# Reshaping a minibinder for a MobA-like protein

The starting design is a 65-residue minibinder that lays its first strand alongside a strand of its target, a MobA-like NTP transferase domain-containing protein from Thermoprotei. Every structure and binding effect here is computed, not measured.

Target sequence: MRIGAVVLAAGEAKRFGKNKLIQNFMGKPIIIRVIESVSFLDRVIIVGKYIEELIPFLKNEIVIYNPKWMLGISESIKLGVRFFQDYDGVLIVLGDMPLLTSETIRKIIINFKESCSAVVPVYNNIRGNPVLISRKLYEQVFSLSGDIGAREILKKRSDLCFVECGVEVVTDVDTESDLTSLQQP

Starting binder: MKKKFKIIVFQEDFDDFEELEEILKYLFKKFGVKEEELEKALKEVEENSKNKKNKTYEFEFEYYD

In silico complex, binder last:
């Protein structure tokens, strides 16, 4: 099975107030840590508002510019899935999850079976990210609009596969306080 | 060391070609791309817009690290 990774980096980060993805987390920019977790996959980085600040960190990457970044996350997801439309599945990776590791990503991928419409990581009964969507769902992805992510598509499926992961799949940076507290010893 | 990155733009995702041209001008100037390459890209965008062609554009930018 052939899997591509879509790294979502087009967001405005309103609650953070500036480009959170270039902020340092444990010695590296957040976006670099996320990209490293999927560096063994074919991947694209979807950028928007902060394209100017992000590009210096995206050396040797394939970047897709989303001019509709203000319209919500669905536009970025659609662009990434369109790029990988010939792949068996697409991993939807949020750019603000600095605790993701390649081990986490491999665990999600190894649980992808033909019977799965998607693979959803879970931590303490909380559905997390990244979500691996199969090509069975691509048409439904292309129908998304607004600030509606993949979760809306998944609500009505009975063929989801789940994988138990660590806290990394439910940990993101939304505020300056999040960034500070996640780096506490 | 000389490094590259690739930017992909889908013309149909812009409301008009002027918006696409503005992002191209910004990117080409920011990364020091030759003016003749910018002019070539802008001509291609204009031609595709006039012929109502949807096009995927791939641009490679070179920079020193």
């Amino acid at each position: 099975m052939r899997i591509g990774a879509v790294v979502l980096a087009a967001g405005e980060a309103k609650r953070f107030g500036k480009n959170k993805l270039i902020q340092n987390f444990m010695g590296k920019p957040i976006i670099i840590r996320v990209i490293e977790s999927v560096s063994f996959l074919d991947r694209v980085i979807i950028v928007g508002k902060y394209i100017e600040e992000l590009i210096p960190f995206l050396k040797n990457e394939i970047v897709i510019y989303n001019p509709k970044w203000m319209l919500g996350i669905s536009e970025s997801i659609k662009l990434g899935v369109r790029f990988f439309q010939d792949y068996d599945g697409v991993l939807i990776v949020l750019g603000d999850m600095p605790l993701l590791t390649s081990e986490t990503i491999r665990k999600i991928i190894i649980n992808f079976k033909e019977s799965c419409s998607a693979v959803v990581p879970v931590y303490n009964n909380i559905r997390g990210n990244p979500v691996l969507i199969s090509r069975k769902l691509y048409e439904q992805v292309f129908s998304l609009s607004g600030d509606i992510g993949a979760r809306e598509i998944l609500k009505k499926r009975s063929d989801l596969c789940f994988v138990e992961c660590g806290v990394e799949v439910v940990t993101d940076v939304d505020t300056e306080s999040d960034l500070t507290s996640l780096q506490q010893p | 060391m000389k490094k590259k990155f690739k930017i992909i733009v889908f013309q149909e995702d812009f409301d008009d070609f002027e918006e696409l041209e503005e992002i191209l001008k910004y990117l080409f100037k920011k990364f020091g791309v030759k003016e003749e390459e910018l002019e070539k890209a802008l001509k291609e965008v204009e031609e595709n817009s006039k012929n109502k062609k949807n096009k995927t554009y791939e641009f490679e930018f070179e920079y020193y690290d």

Binder residues K4, K6 and I8 form backbone hydrogen bonds along target N60 to Y65. On one side of this pairing, binder F10 and E12 reach target R82. On the other, the binder's first helix covers target E52 and I55. Below, residues belong to the binder unless called the target's, and each mutant is built on the baseline, the best design so far.

## K to R at position 6, F to W at 10, F to L at 31

K6 pairs with the backbone of target E61 and V63, F10 rests on target I64, L79 and R82, and F31 meets target I55. How would binding shift with these replacements? It would probably stay about the same, so the baseline stands.

W10 additionally reaches target F83 and L31 keeps its partner, while backbone bonds to target N60 and E61 disappear. Gains and losses may cancel.

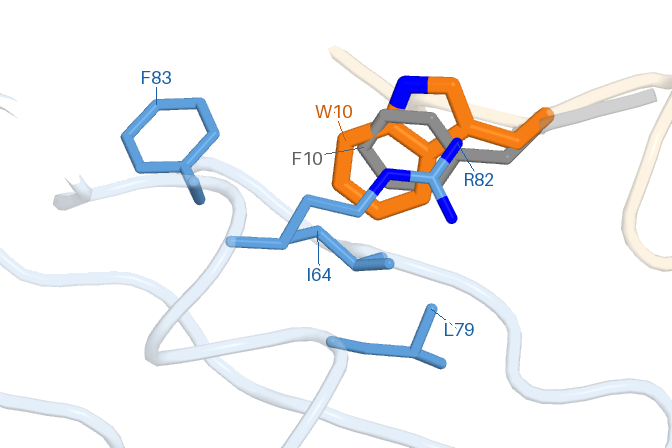
F to W at position 10, with the old side chain gray, the new one orange, and target I64, L79, R82 and F83 blue. These views use one predicted model apiece and draw its polar contacts as dashes; the text follows the consensus of the predictions, so the two can differ.

## K to R at position 3, F to N at 10, L to K at 27

K3 touches target K59, F10 covers the patch around target L79, and L27 grazes target I51 and I55. Does this set improve or worsen binding? Neither; the prediction looks neutral, and the baseline stays.

Small, polar N10 gives up most of the ring's packing, but K27 forms a salt bridge with target E52 and D15 another with target K68, which may compensate.

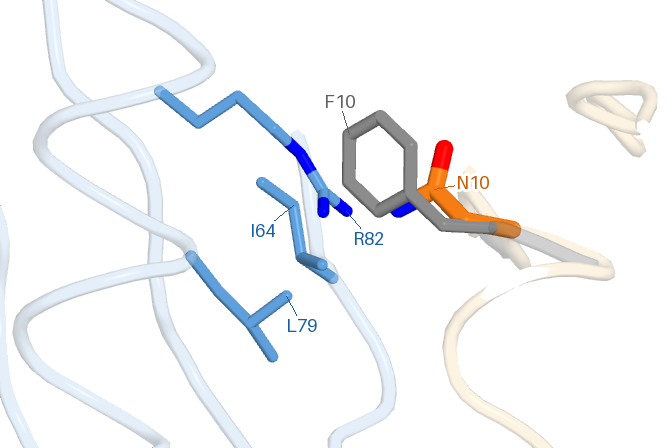
F to N at position 10, beside target I64, L79 and R82.

## D to K at position 15, L to F at 27

D15 only brushes target K68, as L27 does target I51 and I55. What comes of reversing one charge and adding a ring? No meaningful shift is predicted, and neither is kept.

F27 settles against target I51 and Y65, while K15 finds no lasting partner. Extra packing alone does not guarantee a gain.

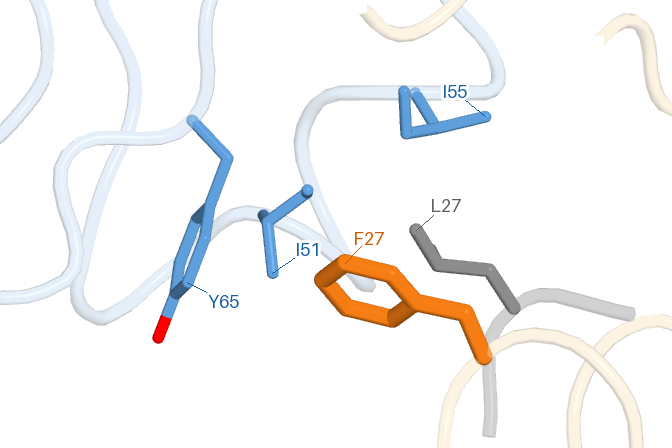
L to F at position 27, near target I51, I55 and Y65.

## K to V at position 6, L to S at 27

K6 belongs to the strand pairing, and L27 lies lightly against target I51 and I55. Are valine and serine here bad news? Yes, predicted binding suffers, and both are dropped.

No reliable placement emerges, so contacts cannot explain the loss.

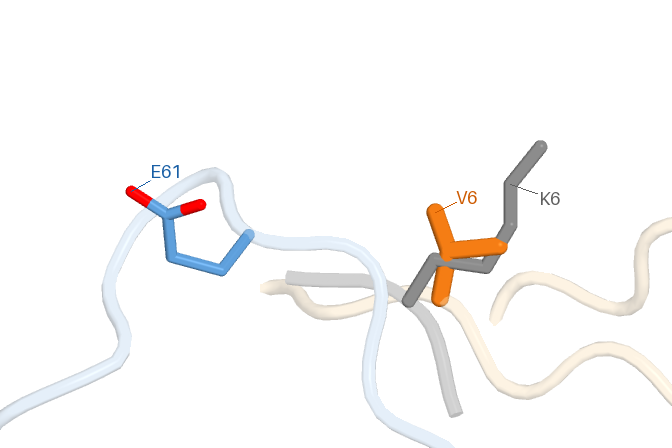
K to V at position 6, beside target E61.

## K to L at position 6, I to V at 8, E to K at 12

K6 and I8 pair with the target strand, I8 also touches target I62 and F83, and E12 bridges to target R82. How would binding respond? It would likely weaken, so the baseline holds.

The bound arrangement is uncertain. Repulsion between K12 and target R82 is plausible, but that replacement is not tested alone.

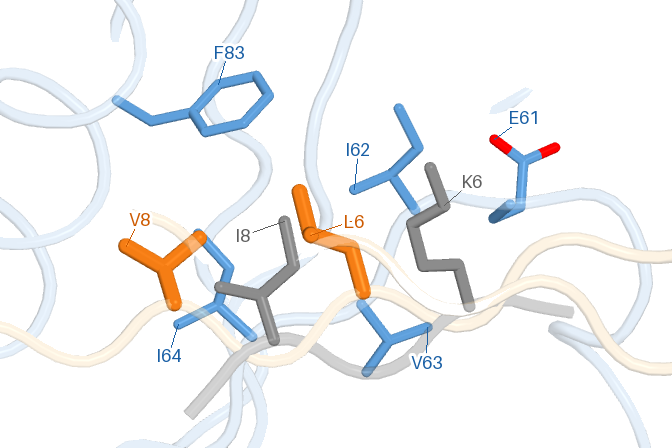
I to V at position 8 and K to L at 6, with target E61, I62, V63, I64 and F83.

## F to Y at position 10, Y to F at 26

F10 lies on target I64, L79 and R82, while Y26 touches and hydrogen-bonds to target E52. Does adding one hydroxyl and removing another help or hurt? It helps greatly in the prediction, and this mutant becomes the baseline.

Y10 keeps the same partners, F26 spans target E52 and I55, and F5 and I7 gain target V63. Hydrophobic packing may tighten, though neither replacement can claim the credit alone.

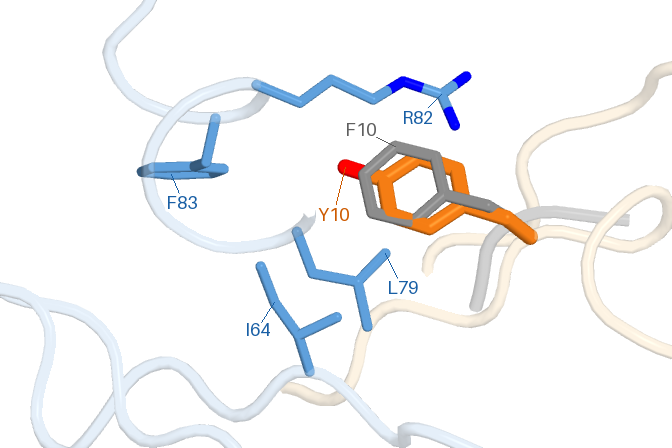
F to Y at position 10, against target I64, L79, R82 and F83.

## I to V at position 8, T to M at 56

I8 now contacts target I62, I64 and F83 and pairs with target V63 and Y65; T56 has no regular partner. What is the outcome for binding? A large predicted reduction, so the mutant is set aside.

V8 loses that packing and the backbone bond to target Y65, and M56 adds no stable contact. Looser strand pairing may be responsible.

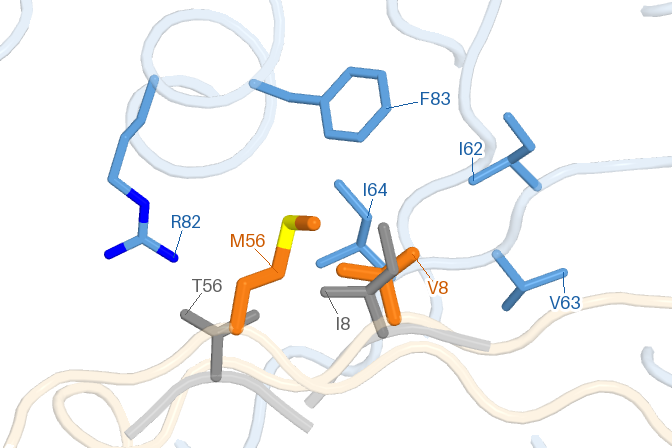
I to V at position 8 and T to M at 56, with target I62, V63, I64, R82 and F83.

## F to I at position 5, L to N at 20, K to Y at 30

F5 sits on target I55 and V63, K30 also meets target I55, and L20 is off the interface. Do these replacements spell trouble? Yes, modelled binding falls, and none is kept.

I5 reaches target L58 and K59, and Y30 hydrogen-bonds to the latter. These additions do not explain the decline; perhaps polar N20 unsettles the binder's helix.

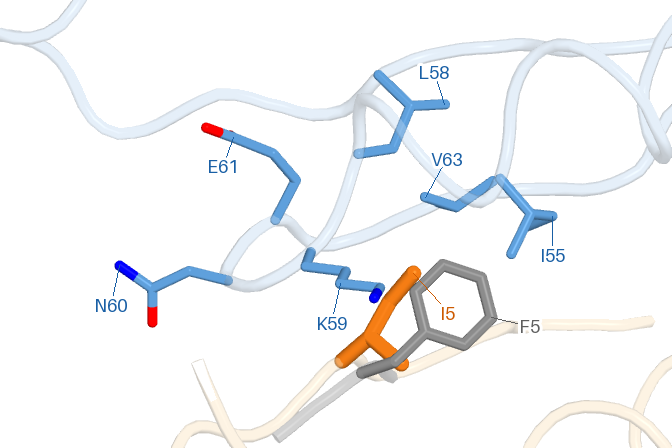
F to I at position 5, among target I55, L58, K59 and V63.

## F to Y at positions 26 and 31

F26 covers target E52 and I55, and F31 skims the latter. How would two added hydroxyls shift binding? It would probably weaken, so both phenylalanines stay.

Y31 leans on target I55, but Y26 and K30 lose it. The more polar rings may fit this hydrophobic patch less well.

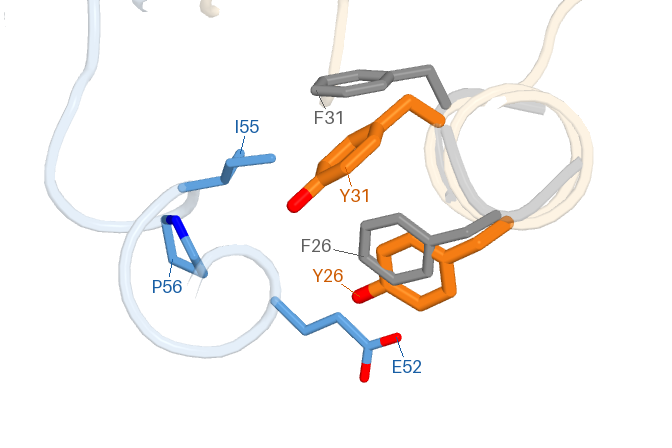
F to Y at positions 26 and 31, near target E52, I55 and P56.

## I to M at position 7, F to V at 14, E to D at 19

I7 touches target V63, and F14 lies across target Y65 and P67, which E19 just reaches. Is binding better or worse with these three? Worse, by prediction, leaving the baseline unchanged.

M7 adds target I51 and Y65, but V14 retains only target P67 and D19 falls out of reach. Losing the loop's aromatic ring may outweigh methionine's gains.

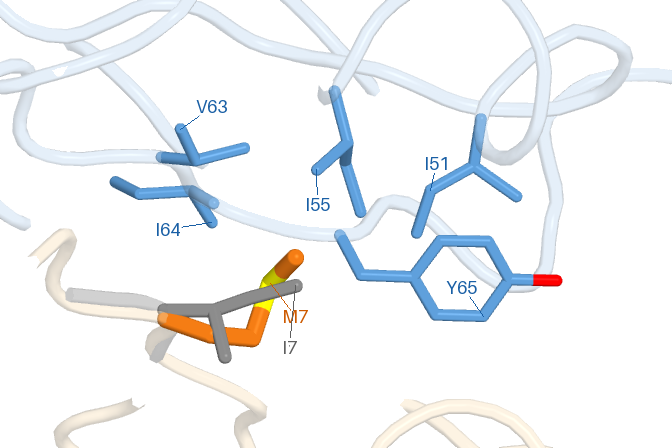
I to M at position 7, with target I51, I55, V63, I64 and Y65.

## F to I at position 5, I to V at 8

F5 contacts target I55 and V63, and I8 target I62, I64 and F83. What follows from shrinking both? No meaningful shift in computed binding, and no new baseline.

I5 adds target L58. V8 keeps target I64 and both backbone bonds, suggesting that a smaller side chain is tolerable while the pairing survives.

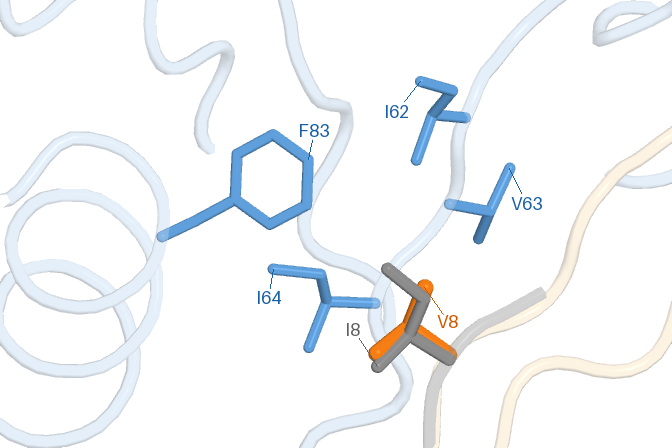
I to V at position 8, beside target I62, V63, I64 and F83.

## I to L at position 7, I to V at 8

I7 rests on target V63, while I8 faces target I62, I64 and F83. Is replacing both bad news? No, predicted binding rises, and L7 and V8 join the baseline.

L7 makes only glancing contacts and V8 preserves its backbone bonds. K6 regains its bond to target E61 and touches target I62, while K3 bonds to the backbone of target P56. The whole strand may seat better.

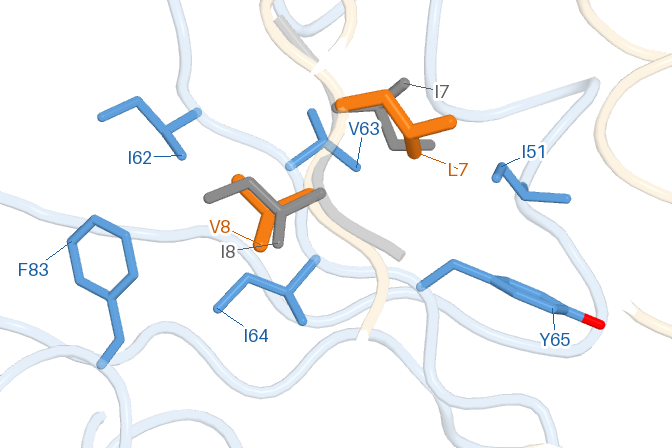
I to L at position 7 and I to V at 8, with target I51, I62, V63, I64, Y65 and F83.

## F to I at position 5, T to M at 56

F5 covers target I55 and V63, and T56 grazes target R82. How would binding move with this pair? It would likely weaken sharply, so neither is adopted.

I5 adds target L58 and M56 reaches target F83, but K3 loses target P56 and binder Y63 leaves target I55. Both mutants carrying M56 fare badly, casting suspicion on it.

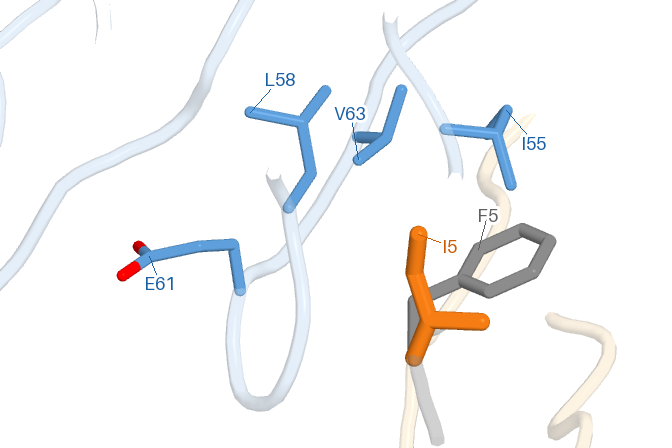
F to I at position 5, near target I55, L58, E61 and V63.

## F to I at position 5, K to Y at 30

F5 still meets target I55 and V63, and in this baseline K30 forms a salt bridge with target E52. Does the pair improve or worsen binding? It worsens it greatly in the prediction, and is discarded.

I5 again adds target L58, while Y30 trades the salt bridge for target I55 and P56. Both mutants with Y30 decline, hinting that a bulky ring suits this spot less than lysine.

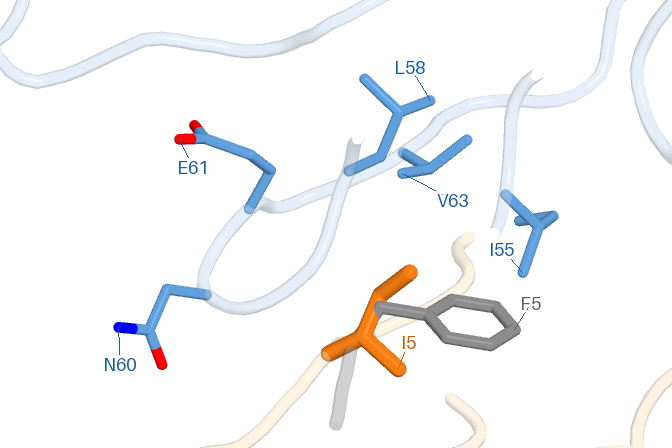
F to I at position 5, with target I55, L58, N60, E61 and V63.

## K to E at position 40, E to K at 58

Neither K40, in the binder's second helix, nor E58, in its second strand, consistently touches the target. What results from reversing both charges? A large predicted reduction in binding, so the baseline remains.

The new residues also stay off the interface, and contacts explain little. Altered electrostatics within the binder may matter.

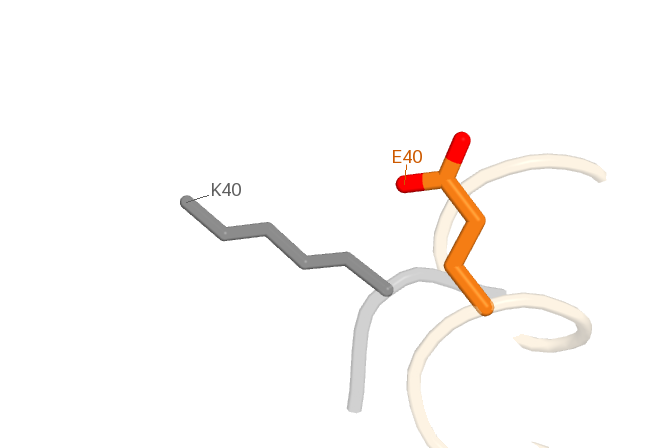
K to E at position 40, with no target residue near enough to draw.

## E to D at position 12, F to M at 31

E12 bridges to target R82, and F31 presses on target I55. Are these replacements bad for binding? Yes, it is expected to suffer badly, and both are rejected.

D12 keeps the salt bridge, but M31 scarcely reaches target I55. Lost ring packing or a shorter, more constrained bridge could be the cost.

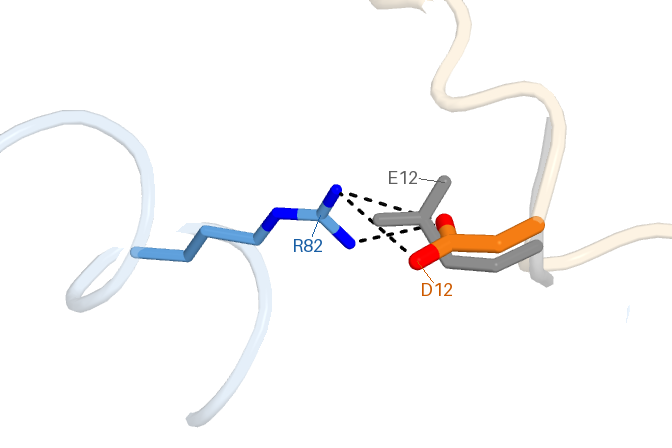
E to D at position 12, beside target R82.

## F to V at position 17, L to M at 27, V to K at 33

L27 now rests on target I51, while F17 and V33 have no lasting target partners. How would binding change? It would probably strengthen, and all three enter the baseline.

Flexible M27 spans target I51 and I55, and V9 gains target Y65. Fuller hydrophobic coverage is a plausible reason, though V17 and K33, still off the interface, could act indirectly.

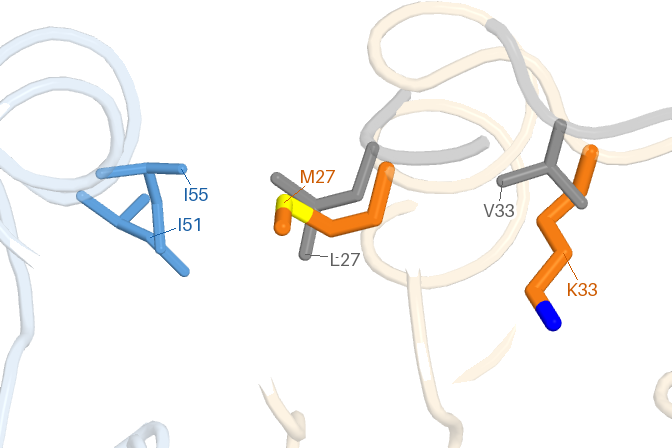
L to M at position 27 and V to K at 33, with target I51 and I55.

## F to I at position 5, E to K at 58

F5 lies on target I55, and binder E58 makes no regular target contact. Does this combination help or hurt? It hurts predicted binding, and is not kept.

I5 adds target L58 and V63, but V9 loses target Y65, M27 loses target I51, and D15 loses its salt bridge to target K68. Those scattered losses may outweigh the local gain.

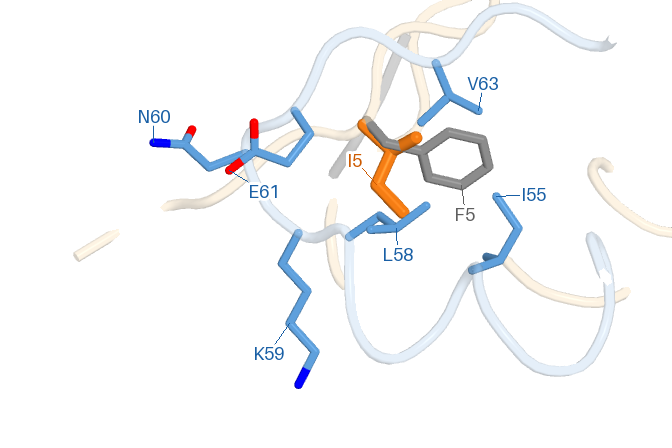
F to I at position 5, alongside target I55, L58, K59 and V63.

## What this target wants

The best design carries L7, V8, Y10, V17, F26, M27 and K33. It is predicted to bind far better than the start, with a confidently modelled interface.

Final binder: MKKKFKLVVYQEDFDDVEELEEILKFMFKKFGKKEEELEKALKEVEENSKNKKNKTYEFEFEYYD

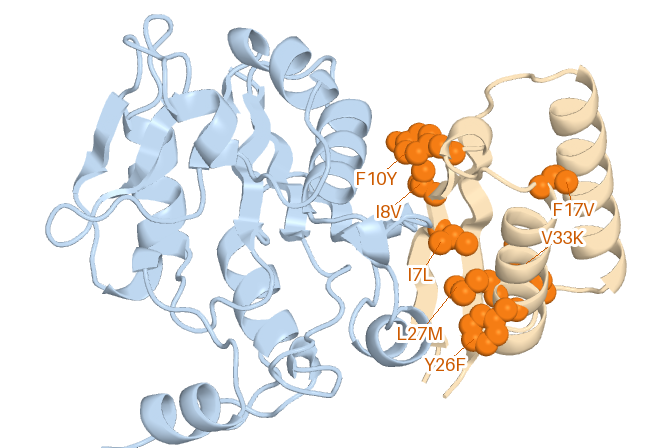
The final complex, with the target pale blue, the binder pale orange, and side chains that differ from the start as orange spheres.

The predictions favor a strand whose positions 4, 6 and 8 bond to the backbone of target N60 to Y65. Leucine at 7 and valine at 8 suit it together, although V8 fares very differently in other company. Nearby, they favor tyrosine at 10 over target I64, L79 and R82, a ring at 14 against target Y65 and P67, and acidic residues at 12 and 15 facing target R82 and K68.

Around target I51, E52 and I55, they favor phenylalanines at 5, 26 and 31, methionine at 27, and lysine at 30 for the salt bridge.

They discourage disrupting the strand pairing, removing the rings at 14 or 31, adding hydroxyls at 26 and 31 together, placing tyrosine at 30 or methionine at 56, and reversing the charges at 12, 40 or 58. Isoleucine at 5 adds contacts yet never appears in an improved mutant. Because every mutant combines replacements, each of these single-position preferences remains an inference.